# Antibody Fv substitutions against epididymal secretory protein 4-like

The target was epididymal secretory protein 4-like isoform X1 from Colubrinae, possibly a single domain of it.

Target sequence: MKLLLGSLLLAGVCWLGAAMDFTTMSNFKSKKMSGEWHPVANIVIEKQFPQYTLKAMPKGGLSYSYRYLANGKCKTRRFRFAEQGQAGKYKITSQATTQILDTDYESYIISYIERGMDAFLTLASKEKTMSSDLETKFKEFASTAGVTGEVVPLISTETC

Starting Fv, numbered sequentially along each chain: VH: EVQLLESGGGLVQPGGSLRLSCAASGFTFGESYSSWVRQAPGKGLELVSDIGDSFLGDATYYSDSVKDRFTISRDDSKNTLYLQMNSLRAEDTAVYYCTVIIEPPKEYWGQGTLVTVSS VL: DIQLTQSPSSLSASVGDRVTITCRASQSLLGILILGWHWYQQKPGKAPKLLIYRASKLASGVPSRFSGSGSGTDFTLTISSLQPEDFATYYCQHSGGSPSTFGGGTKVEIK

In silico complex, binder last:
């Protein structure tokens, strides 16, 4: 475990037994995260995720919501991303946390999600499809973080 | 106390259908990660299907062996997980477990329900 | 899919022995994917019970003689001093890919 501190700190990852400890973004500004976002890739989980809306909350944190069809009616689910004492790190539910690892606030978000037994990286974009530039950026980020594996394009869910 | 109770197993002929139910108490399925895992007699564990929590849109998965024949669903008003099994085959014979992850390491398994597919 | 090959398929050991069970993934699992490793214990006629989650964490009530470790493609469950109640079949699982998959199992018998 100690050998991880000497040579890979610039990669933004420390291996501490059963936990990931990613470096927090410098000067992360949650107020700039508002907008619609499209999950476009994971490493390596092949699961469908809805497009979603983020809204900056006046007192901090983020509101996350998405729309879905239930029995022919369009409904909204909403979650609060509650701050965890570090900018960009949020608790969402009793079993789900997320950390925003990299974003330009305008075109992409790279996030780490722990949910139930799962832990994975995900890429969201302002566009419905993943550009080749974003795919390259996501692969390079994952490689620097010590994650090897296929980038799995996400299948868009229906919108209301 | 969290409890899971599977039901709906039994003897069925090839090509038939069954619906398995998993009734829950002590937690709400809508905020959990839930699965059906099966074990054929004398064999190992196989993930059949899962359904994610509502945070990521209730994403579902099916193993290749059951894809297009089985459907996982959740009824939050009844706090019940379902597995609809159609076009059953002899190789679907197994004990079917309902599993749920509320918050690691809080993972719970039901007692299992036996499905036998035989002519 | 990530395929898991578990070895040995069975073993015999005496009470007090150190027991090692290995699970090998079909691809290298590095970084955050290490957190997808889990181990289960199953006794005859019972549902499986979680032993180790997220590579090395003990589930509630699991004795410290159990441990998990590994790198790359290989992941190992160790029982440092086998006890009579440890007779069971052990399964590895990896949940980081899609689908989540189980190893074939290792039956542990006492001599």
């Amino acid at each position: 475990m100690k050998l991880l501190l000497g040579s890979l700190l610039l990669a933004g990852v420390c291996w501490l037994g059963a936990a990931m400890d990613f470096t927090t973004m410098s000067n992360f500004k949650s107020k700039k995260m508002s907008g619609e976002w499209h999950p476009v890739a994971n490493i390596v989980i092949e699961k469908q995720f809805p497009q979603y809306t983020l809204k900056a909350m006046p007192k901090g944190g983020l509101s996350y919501s998405y729309r879905y069809l239930a029995n022919g009616k369009c409904k909204t689910r909403r979650f609060r991303f509650a701050e965890q004492g570090q900018a960009g790190k949020y608790k969402i539910t009793s079993q789900a946390t997320t950390q925003i690892l990299d974003t330009d606030y305008e075109s992409y978000i790279i996030s780490y999600i722990e949910r139930g037994m799962d832990a994975f990286l995900t890429l969201a974009s302002k566009e419905k499809t993943m550009s080749s530039d974003l795919e390259t950026k996501f692969k390079e980020f994952a490689s620097t973080a010590g994650v090897t594996g296929e980038v799995v394009p996400l299948i868009s869910t229906e919108t209301c | 106390e969290v409890q899971l109770l599977e039901s709906g197993g039994g003897l069925v002929q090839p090509g038939g259908s069954l619906r398995l139910s998993c009734a829950a108490s002590g937690f709400t399925f809508g905020e959990s990660y839930s699965s059906w895992v099966r074990q054929a007699p004398g064999k190992g564990l196989e993930l059949v299907s899962d359904i994610g929590d509502s945070f990521l849109g209730d994403a579902t998965y099916y193993s290749d062996s059951v894809k297009d024949r089985f459907t996982i669903s959740r009824d939050d008003s009844k706090n019940t997980l379902y597995l609809q099994m159609n076009s059953l085959r002899a190789e679907d014979t197994a004990v079917y477990y309902c599993t749920v992850i509320i918050e690691p390491p809080k993972e719970y398994w039901g007692q299992g329900t036996l499905v036998t597919v035989s002519s | 899919d990530i395929q898991l090959t578990q070895s040995p398929s069975s073993l015999s050991a005496s009470v007090g022995d150190r027991v090692t069970i290995t699970c090998r993934a079909s691809q290298s699992l590095l970084g955050i994917l290490i957190l997808g490793w889990h181990w289960y214990q199953q006794k005859p006629g019972k549902a499986p019970k979680l032993l180790i989650y997220r590579a090395s964490k003990l589930a509630s009530g699991v004795p410290s003689r159990f441990s998990g470790s590994g790198s790359g493609t290989d992941f190992t469950l160790t029982i440092s001093s086998l006890q009579p109640e440890d007779f069971a079949t052990y399964y590895c699982q990896h949940s980081g890919g899609s689908p989540s998959t189980f190893g074939g199992g290792t039956k542990v018998e006492i001599k």

All structures and outcomes here were computed predictions, and none was measured in an experiment.

## Light S56→Q

Light S56, in CDR-L2, grazed target G17 and A18. With glutamine there, the design came out level with the parent in the prediction and was not kept. The longer side chain only brushed target W15, apparently trading one marginal contact for another.

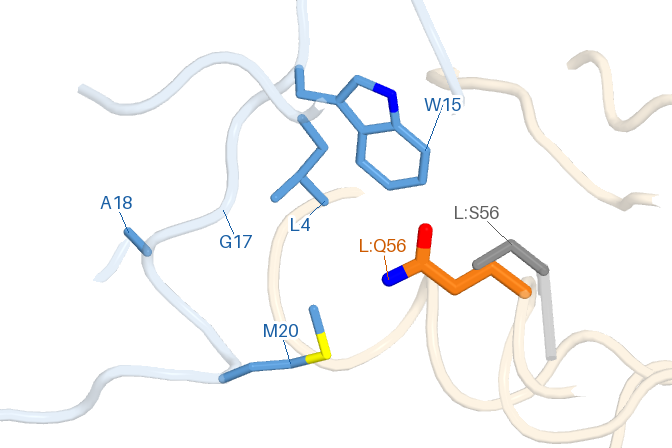
Light S56→Q near target W15, G17 and A18, with the old side chain gray, the new one orange and target residues blue. Dashes in these pictures mark polar contacts in a single prediction; some don't hold up in repeat predictions, and the text doesn't count them.

## Light L35→Y + light G97→D

Light L35, in CDR-L1, rested against target A18, M20 and A119, while light G97, in CDR-L3, skimmed target V44. The design underperformed in silico and was dropped. No reliable placement was found for it, so its contacts were unknown. A bulky ring may have crowded the nonpolar patch, or a carboxylate may have suited the neighborhood of a valine poorly, but neither substitution was tested alone.

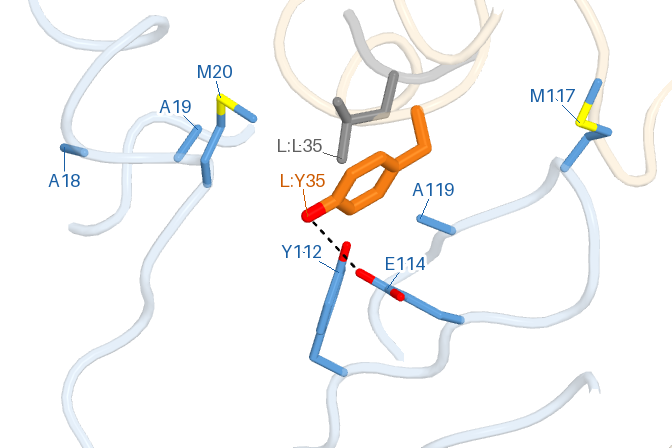
Light L35→Y among target A18, M20, Y112 and A119.

## Light S28→Y

Light S28, in CDR-L1, made glancing contact with target T148. The calculation had no real preference between serine and tyrosine, and the parent stayed. The ring met T148 just as lightly, which suggested that its extra surface went unused.

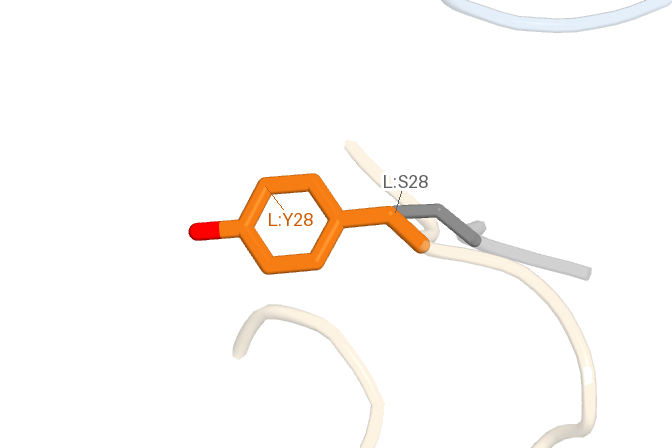
Light S28→Y, with no target residue near enough to draw.

## Light L30→I

Light L30, also in CDR-L1, lay against target T148. Isoleucine left the modelled interaction essentially unchanged and was not adopted. It covered the same threonine, as might be expected of a leucine isomer. Elsewhere, light S98 lost its hydrogen bond to the backbone of target E46, at no evident cost.

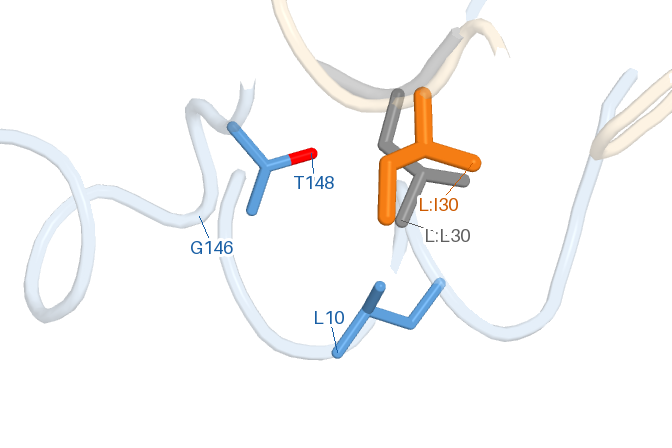
Light L30→I beside target G146 and T148.

## Light L30→Y

The same leucine, lying against target T148, was next replaced by tyrosine. This design performed on a par with the parent in silico, so leucine remained. Tyrosine only grazed T148, and the light S98 hydrogen bond again disappeared. Side-chain packing at this position seemed to matter little.

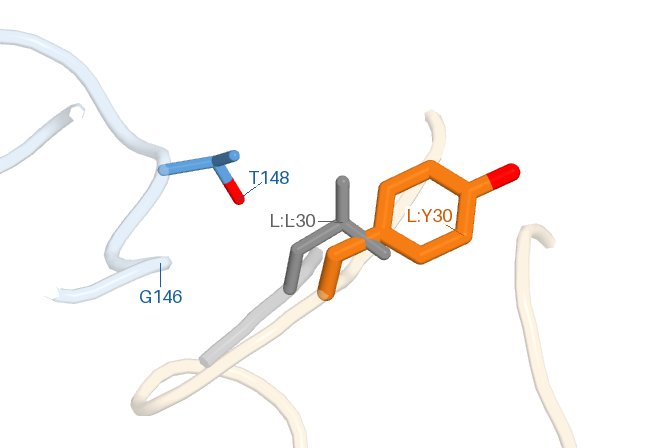
Light L30→Y beside target G146 and T148.

## Heavy S32→V + light L33→N

Heavy S32, in CDR-H1, brushed target Q95, and light L33, in CDR-L1, leaned on target V44. The pair came out ahead in the prediction and was carried forward. Valine and asparagine made the same contacts as their predecessors, while heavy Y33 lost its packing against target R115. These contacts did not explain the gain, and neither substitution could be credited separately.

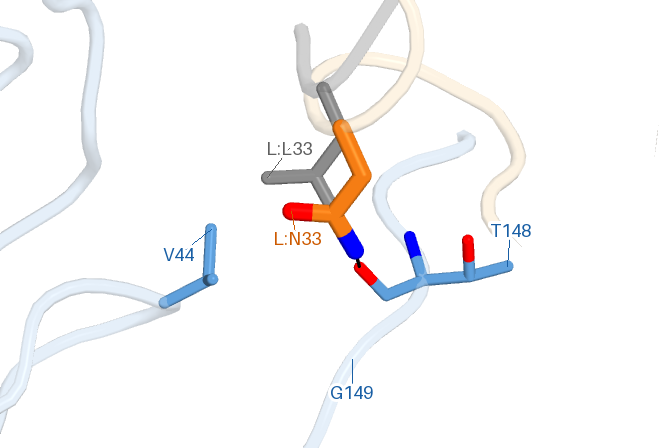
Light L33→N near target V44, T148 and G149.

## Heavy S54→E

Heavy S54, in CDR-H2, sat against target R77 and hydrogen-bonded through its backbone to target Y66. The modelled interaction got stronger with glutamate, and this design became the parent.

Heavy E54 preserved those contacts and added a salt bridge to R77. That charge pairing was the likely benefit, since glutamate has both the reach and the negative charge that serine lacks. Packing also appeared between heavy Y33 and target R115, and between light I32 and target F22.

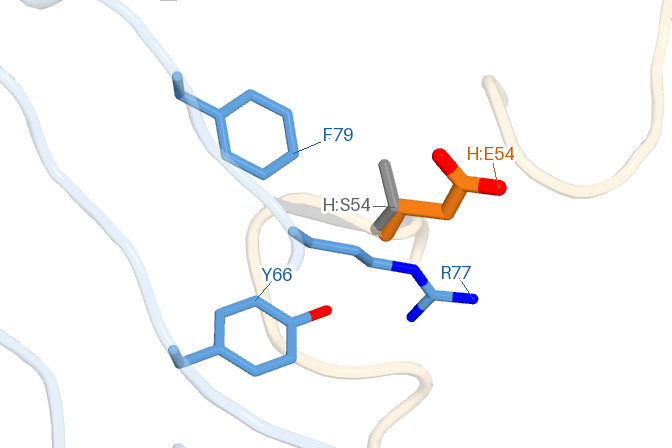
Heavy S54→E with target Y66, R77 and F79.

## Heavy Y33→D

In the parent, heavy Y33 of CDR-H1 lay against target R115. The aspartate design outperformed it in silico and took its place.

Heavy D33 formed a salt bridge with R115, and heavy D53 now did too. Surrounding the arginine with acidic groups probably outweighed the nearby like charge of target D118. Other contacts shifted as well: heavy L56 gained packing against target K47, whereas heavy F55 lost its backbone hydrogen bond to target Y64.

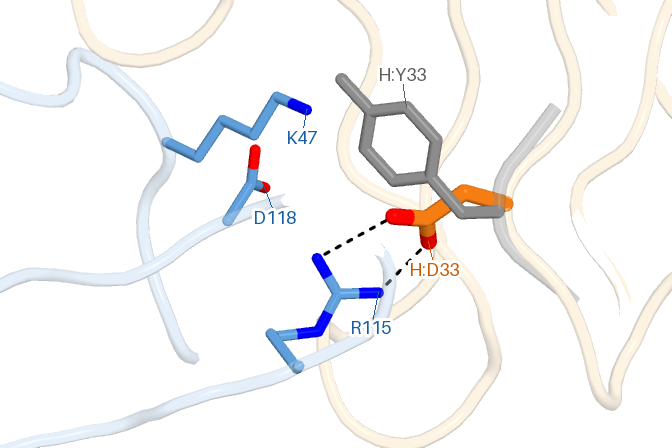
Heavy Y33→D with target K47, R115 and D118.

## Heavy D33→G + light I32→P

Heavy D33 paired with target R115 and lay close to target D118. Light I32, in CDR-L1, nestled among target M20, Y112, A119, F120, L121 and V147. The prediction was roughly a tie, and the parent was retained.

Glycine made no lasting contact, while proline sat against target F22, Y112, L121 and V147. Light Q27 and S28 gained hydrogen bonds to target E150 and T148, respectively. Those bonds, or relief from the repulsion with D118, may have offset the missing salt bridge, which was evidently dispensable in this combination.

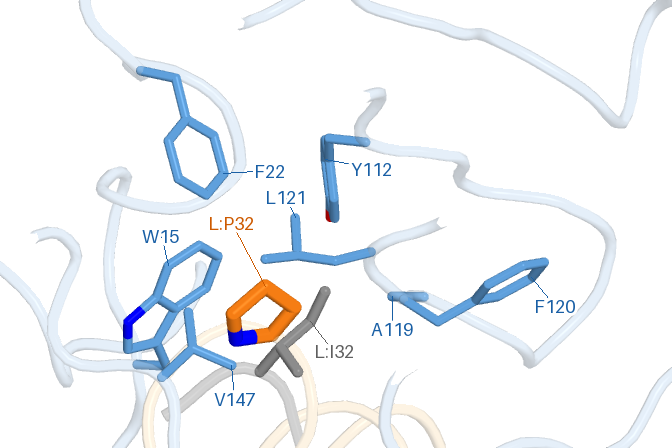
Light I32→P among target F22, Y112, F120, L121 and V147.

## Heavy F55→H + heavy I102→M

Heavy F55, in CDR-H2, occupied a hydrophobic pocket lined by target F49, Y64, F79, F81, I92 and A96. Heavy I102, in CDR-H3, just reached target Q95. The calculation neither favored nor disfavored the design, and it was set aside.

Histidine contacted target F49, F79, I92 and T93, methionine found no stable partner, and heavy D53 gained a hydrogen bond to Q95. The pocket seemed to tolerate a smaller, more polar ring, at least in this pairing.

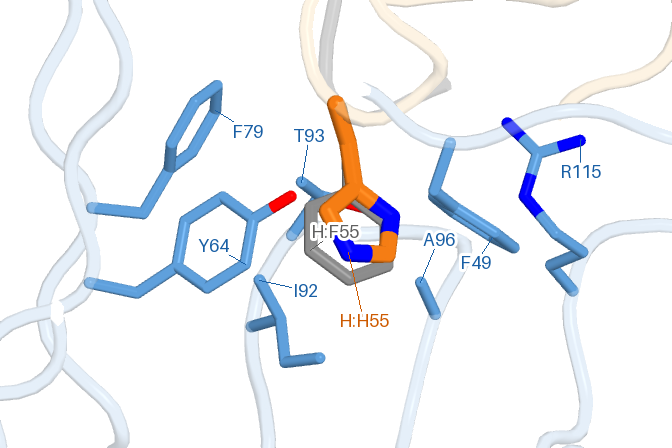
Heavy F55→H among target F49, Y64, F79, I92 and T93.

## Heavy D53→W

Heavy D53, in CDR-H2, held a salt bridge to target R115. Tryptophan came out behind in the prediction and was not kept. Its ring spread over target T93, A96 and R115, but heavy L56 lost contact with target K47 and R115, and heavy Y61 lost its hydrogen bond to the backbone of target Q48. The added packing, and new backbone hydrogen bonds elsewhere, apparently could not make up for these losses and the broken charge pair.

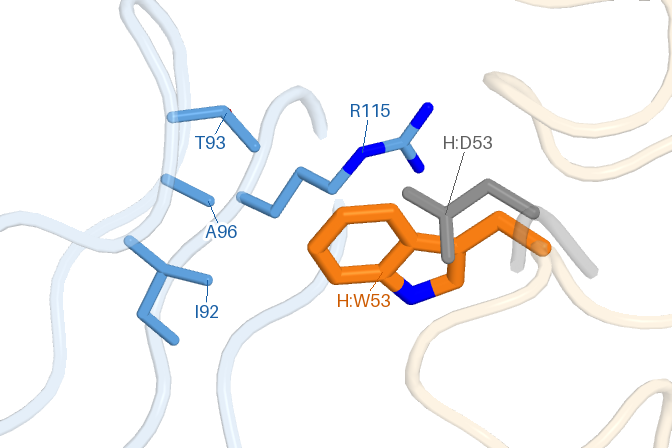
Heavy D53→W with target I92, T93, A96 and R115.

## Light R54→D

Light R54, in CDR-L2, lay along target E114, formed a salt bridge with it, and hydrogen-bonded to the backbone of target G116. The substitution was heavily disfavored by the calculation, and arginine stayed. The variant could not be positioned with confidence, leaving no new contacts to interpret. Most likely the charge reversal turned attraction to E114 into repulsion, while also removing the hydrogen-bond donor for G116.

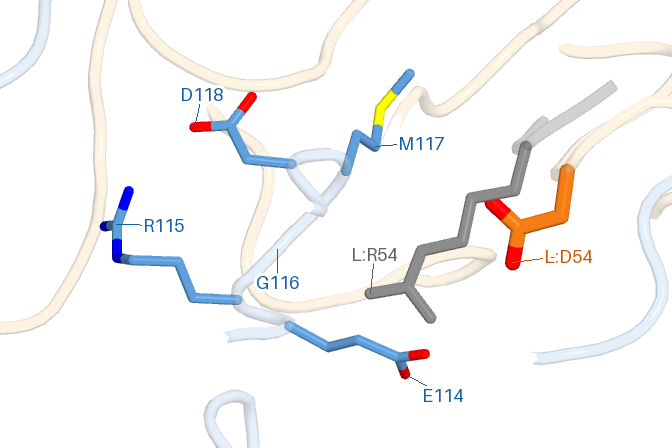
Light R54→D, laid onto the parent's pose, near target E114, G116 and D118.

## Heavy D53→Y

Heavy D53, still paired with target R115, was changed to tyrosine. The modelled interaction got weaker, so the parent was unchanged. Tyrosine rested on target Q95 and R115, and heavy F55 and G57 gained backbone hydrogen bonds. As with tryptophan, however, the salt bridge vanished, along with the contacts of heavy L56 with target K47 and heavy Y61 with target Q48. Both results pointed to a preference for a small acid over a large aromatic residue here.

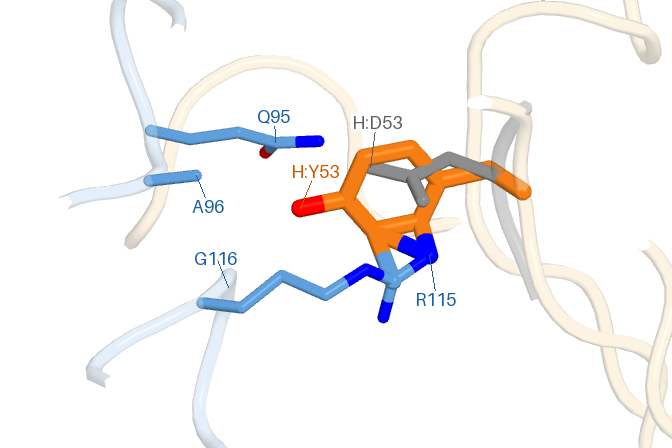
Heavy D53→Y with target Q95, A96 and R115.

## Heavy E31→D + heavy I102→V

Heavy E31, in CDR-H1, and heavy I102, in CDR-H3, each touched target Q95 only lightly. Shortening both was favored by the calculation, and both substitutions entered the parent.

The new side chains remained peripheral, with aspartate skimming Q95 and valine skimming target S94 and Q95. Heavy D53 gained a hydrogen bond to Q95, but that bond had also appeared in an earlier design that merely tied. The contacts therefore gave no firm explanation, and the individual contributions were unresolved.

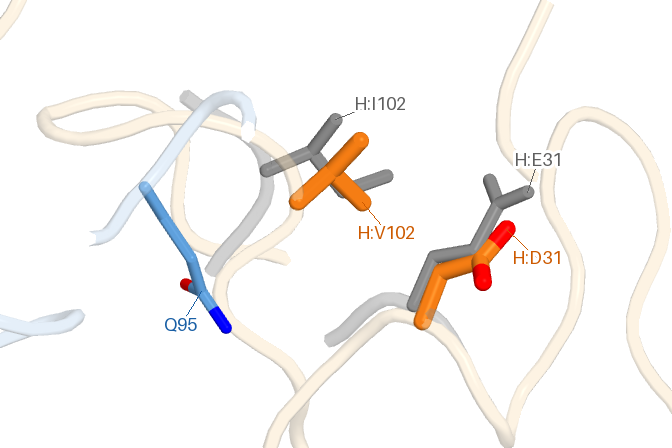
Heavy E31→D + heavy I102→V around target Q95.

## Heavy P105→G

Heavy P105, in CDR-H3, had no persistent contact with the target. The glycine design came out ahead in the prediction and became the parent.

Glycine itself only brushed target M117, but heavy V102 gained a backbone hydrogen bond to target Q95. Meanwhile, heavy D53 lost its bond to Q95, heavy P104 left target G116, and light S56 lost a bond to the backbone of target G17. Removing proline's backbone constraint may have let CDR-H3 settle more comfortably against Q95.

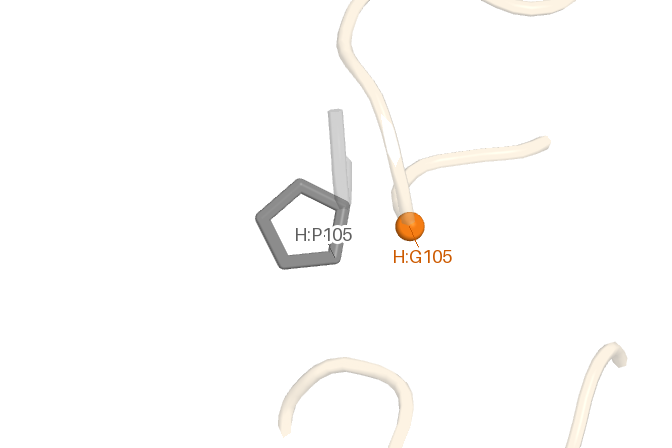
Heavy P105→G, with no target residue near enough to draw.

## Heavy D33→S + heavy E54→Y

Heavy D33 and E54 formed salt bridges with target R115 and R77, respectively. The design underperformed by a wide margin in silico and was discarded.

Serine hydrogen-bonded to R115, and tyrosine lay against target R77 and F79 while keeping the backbone bond to target Y66. Heavy D50 gained a salt bridge to target K47, but heavy V102 lost its bond to target Q95, and heavy F55 and L56 lost some packing. Giving up both arginine pairings at once was the probable cause, although the share of each substitution was unknown.

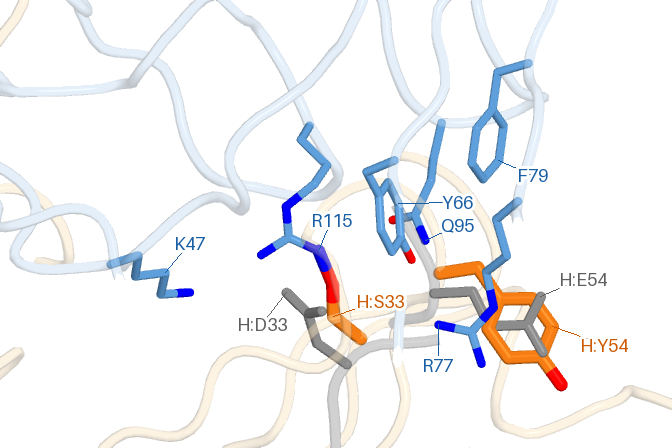
Heavy D33→S + heavy E54→Y with target Y66, R77, F79 and R115.

## The resulting Fv

The best design overall was the one formed by adding heavy P105→G. It carried heavy E31→D + S32→V + Y33→D + S54→E + I102→V + P105→G, together with light L33→N. It came out far ahead of the starting Fv in the prediction, and its interface was modelled with confidence.

Final sequence: VH: EVQLLESGGGLVQPGGSLRLSCAASGFTFGDVDSSWVRQAPGKGLELVSDIGDEFLGDATYYSDSVKDRFTISRDDSKNTLYLQMNSLRAEDTAVYYCTVIVEPGKEYWGQGTLVTVSS VL: DIQLTQSPSSLSASVGDRVTITCRASQSLLGINILGWHWYQQKPGKAPKLLIYRASKLASGVPSRFSGSGSGTDFTLTISSLQPEDFATYYCQHSGGSPSTFGGGTKVEIK

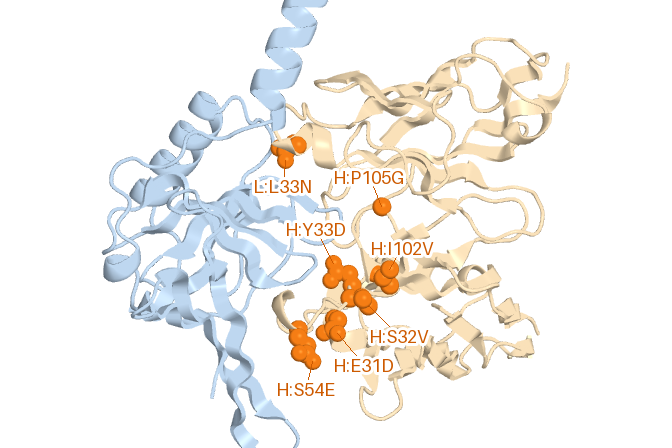
The whole final complex, with the target pale blue, the Fv pale orange and side chains that differ from the start as orange spheres.

## What the predictions favored against this target

The clearest preference was for complementary charge. Acidic residues at heavy 33 and 53 faced target R115, those at heavy 54 and 58 faced target R77, and light R54 met target E114. Single substitutions supported the choices at heavy 33, 53 and 54 and light 54, although glycine at heavy 33 was tolerated alongside light I32→P.

Nonpolar side chains filled the hydrophobic sites. A ring at heavy 55 sat among target F49, F79 and I92, and an aliphatic residue at light 32 sat among target Y112, L121 and V147. Histidine and proline, respectively, were tolerated there in paired designs. Target M117 was enclosed by heavy I101 and light H38, L50 and Y53, none of which was varied. Backbone hydrogen bonds tied CDR-H3 to target Q95 and CDR-L1 to target G146 and T148, and glycine was favored over proline at heavy 105.

The predictions argued against reversing the charge at light 54, placing large aromatics at heavy 53, removing the acids at heavy 33 and 54 together, and combining light L35→Y + G97→D. The side chains tried at light 28, 30 and 56 offered no computed advantage.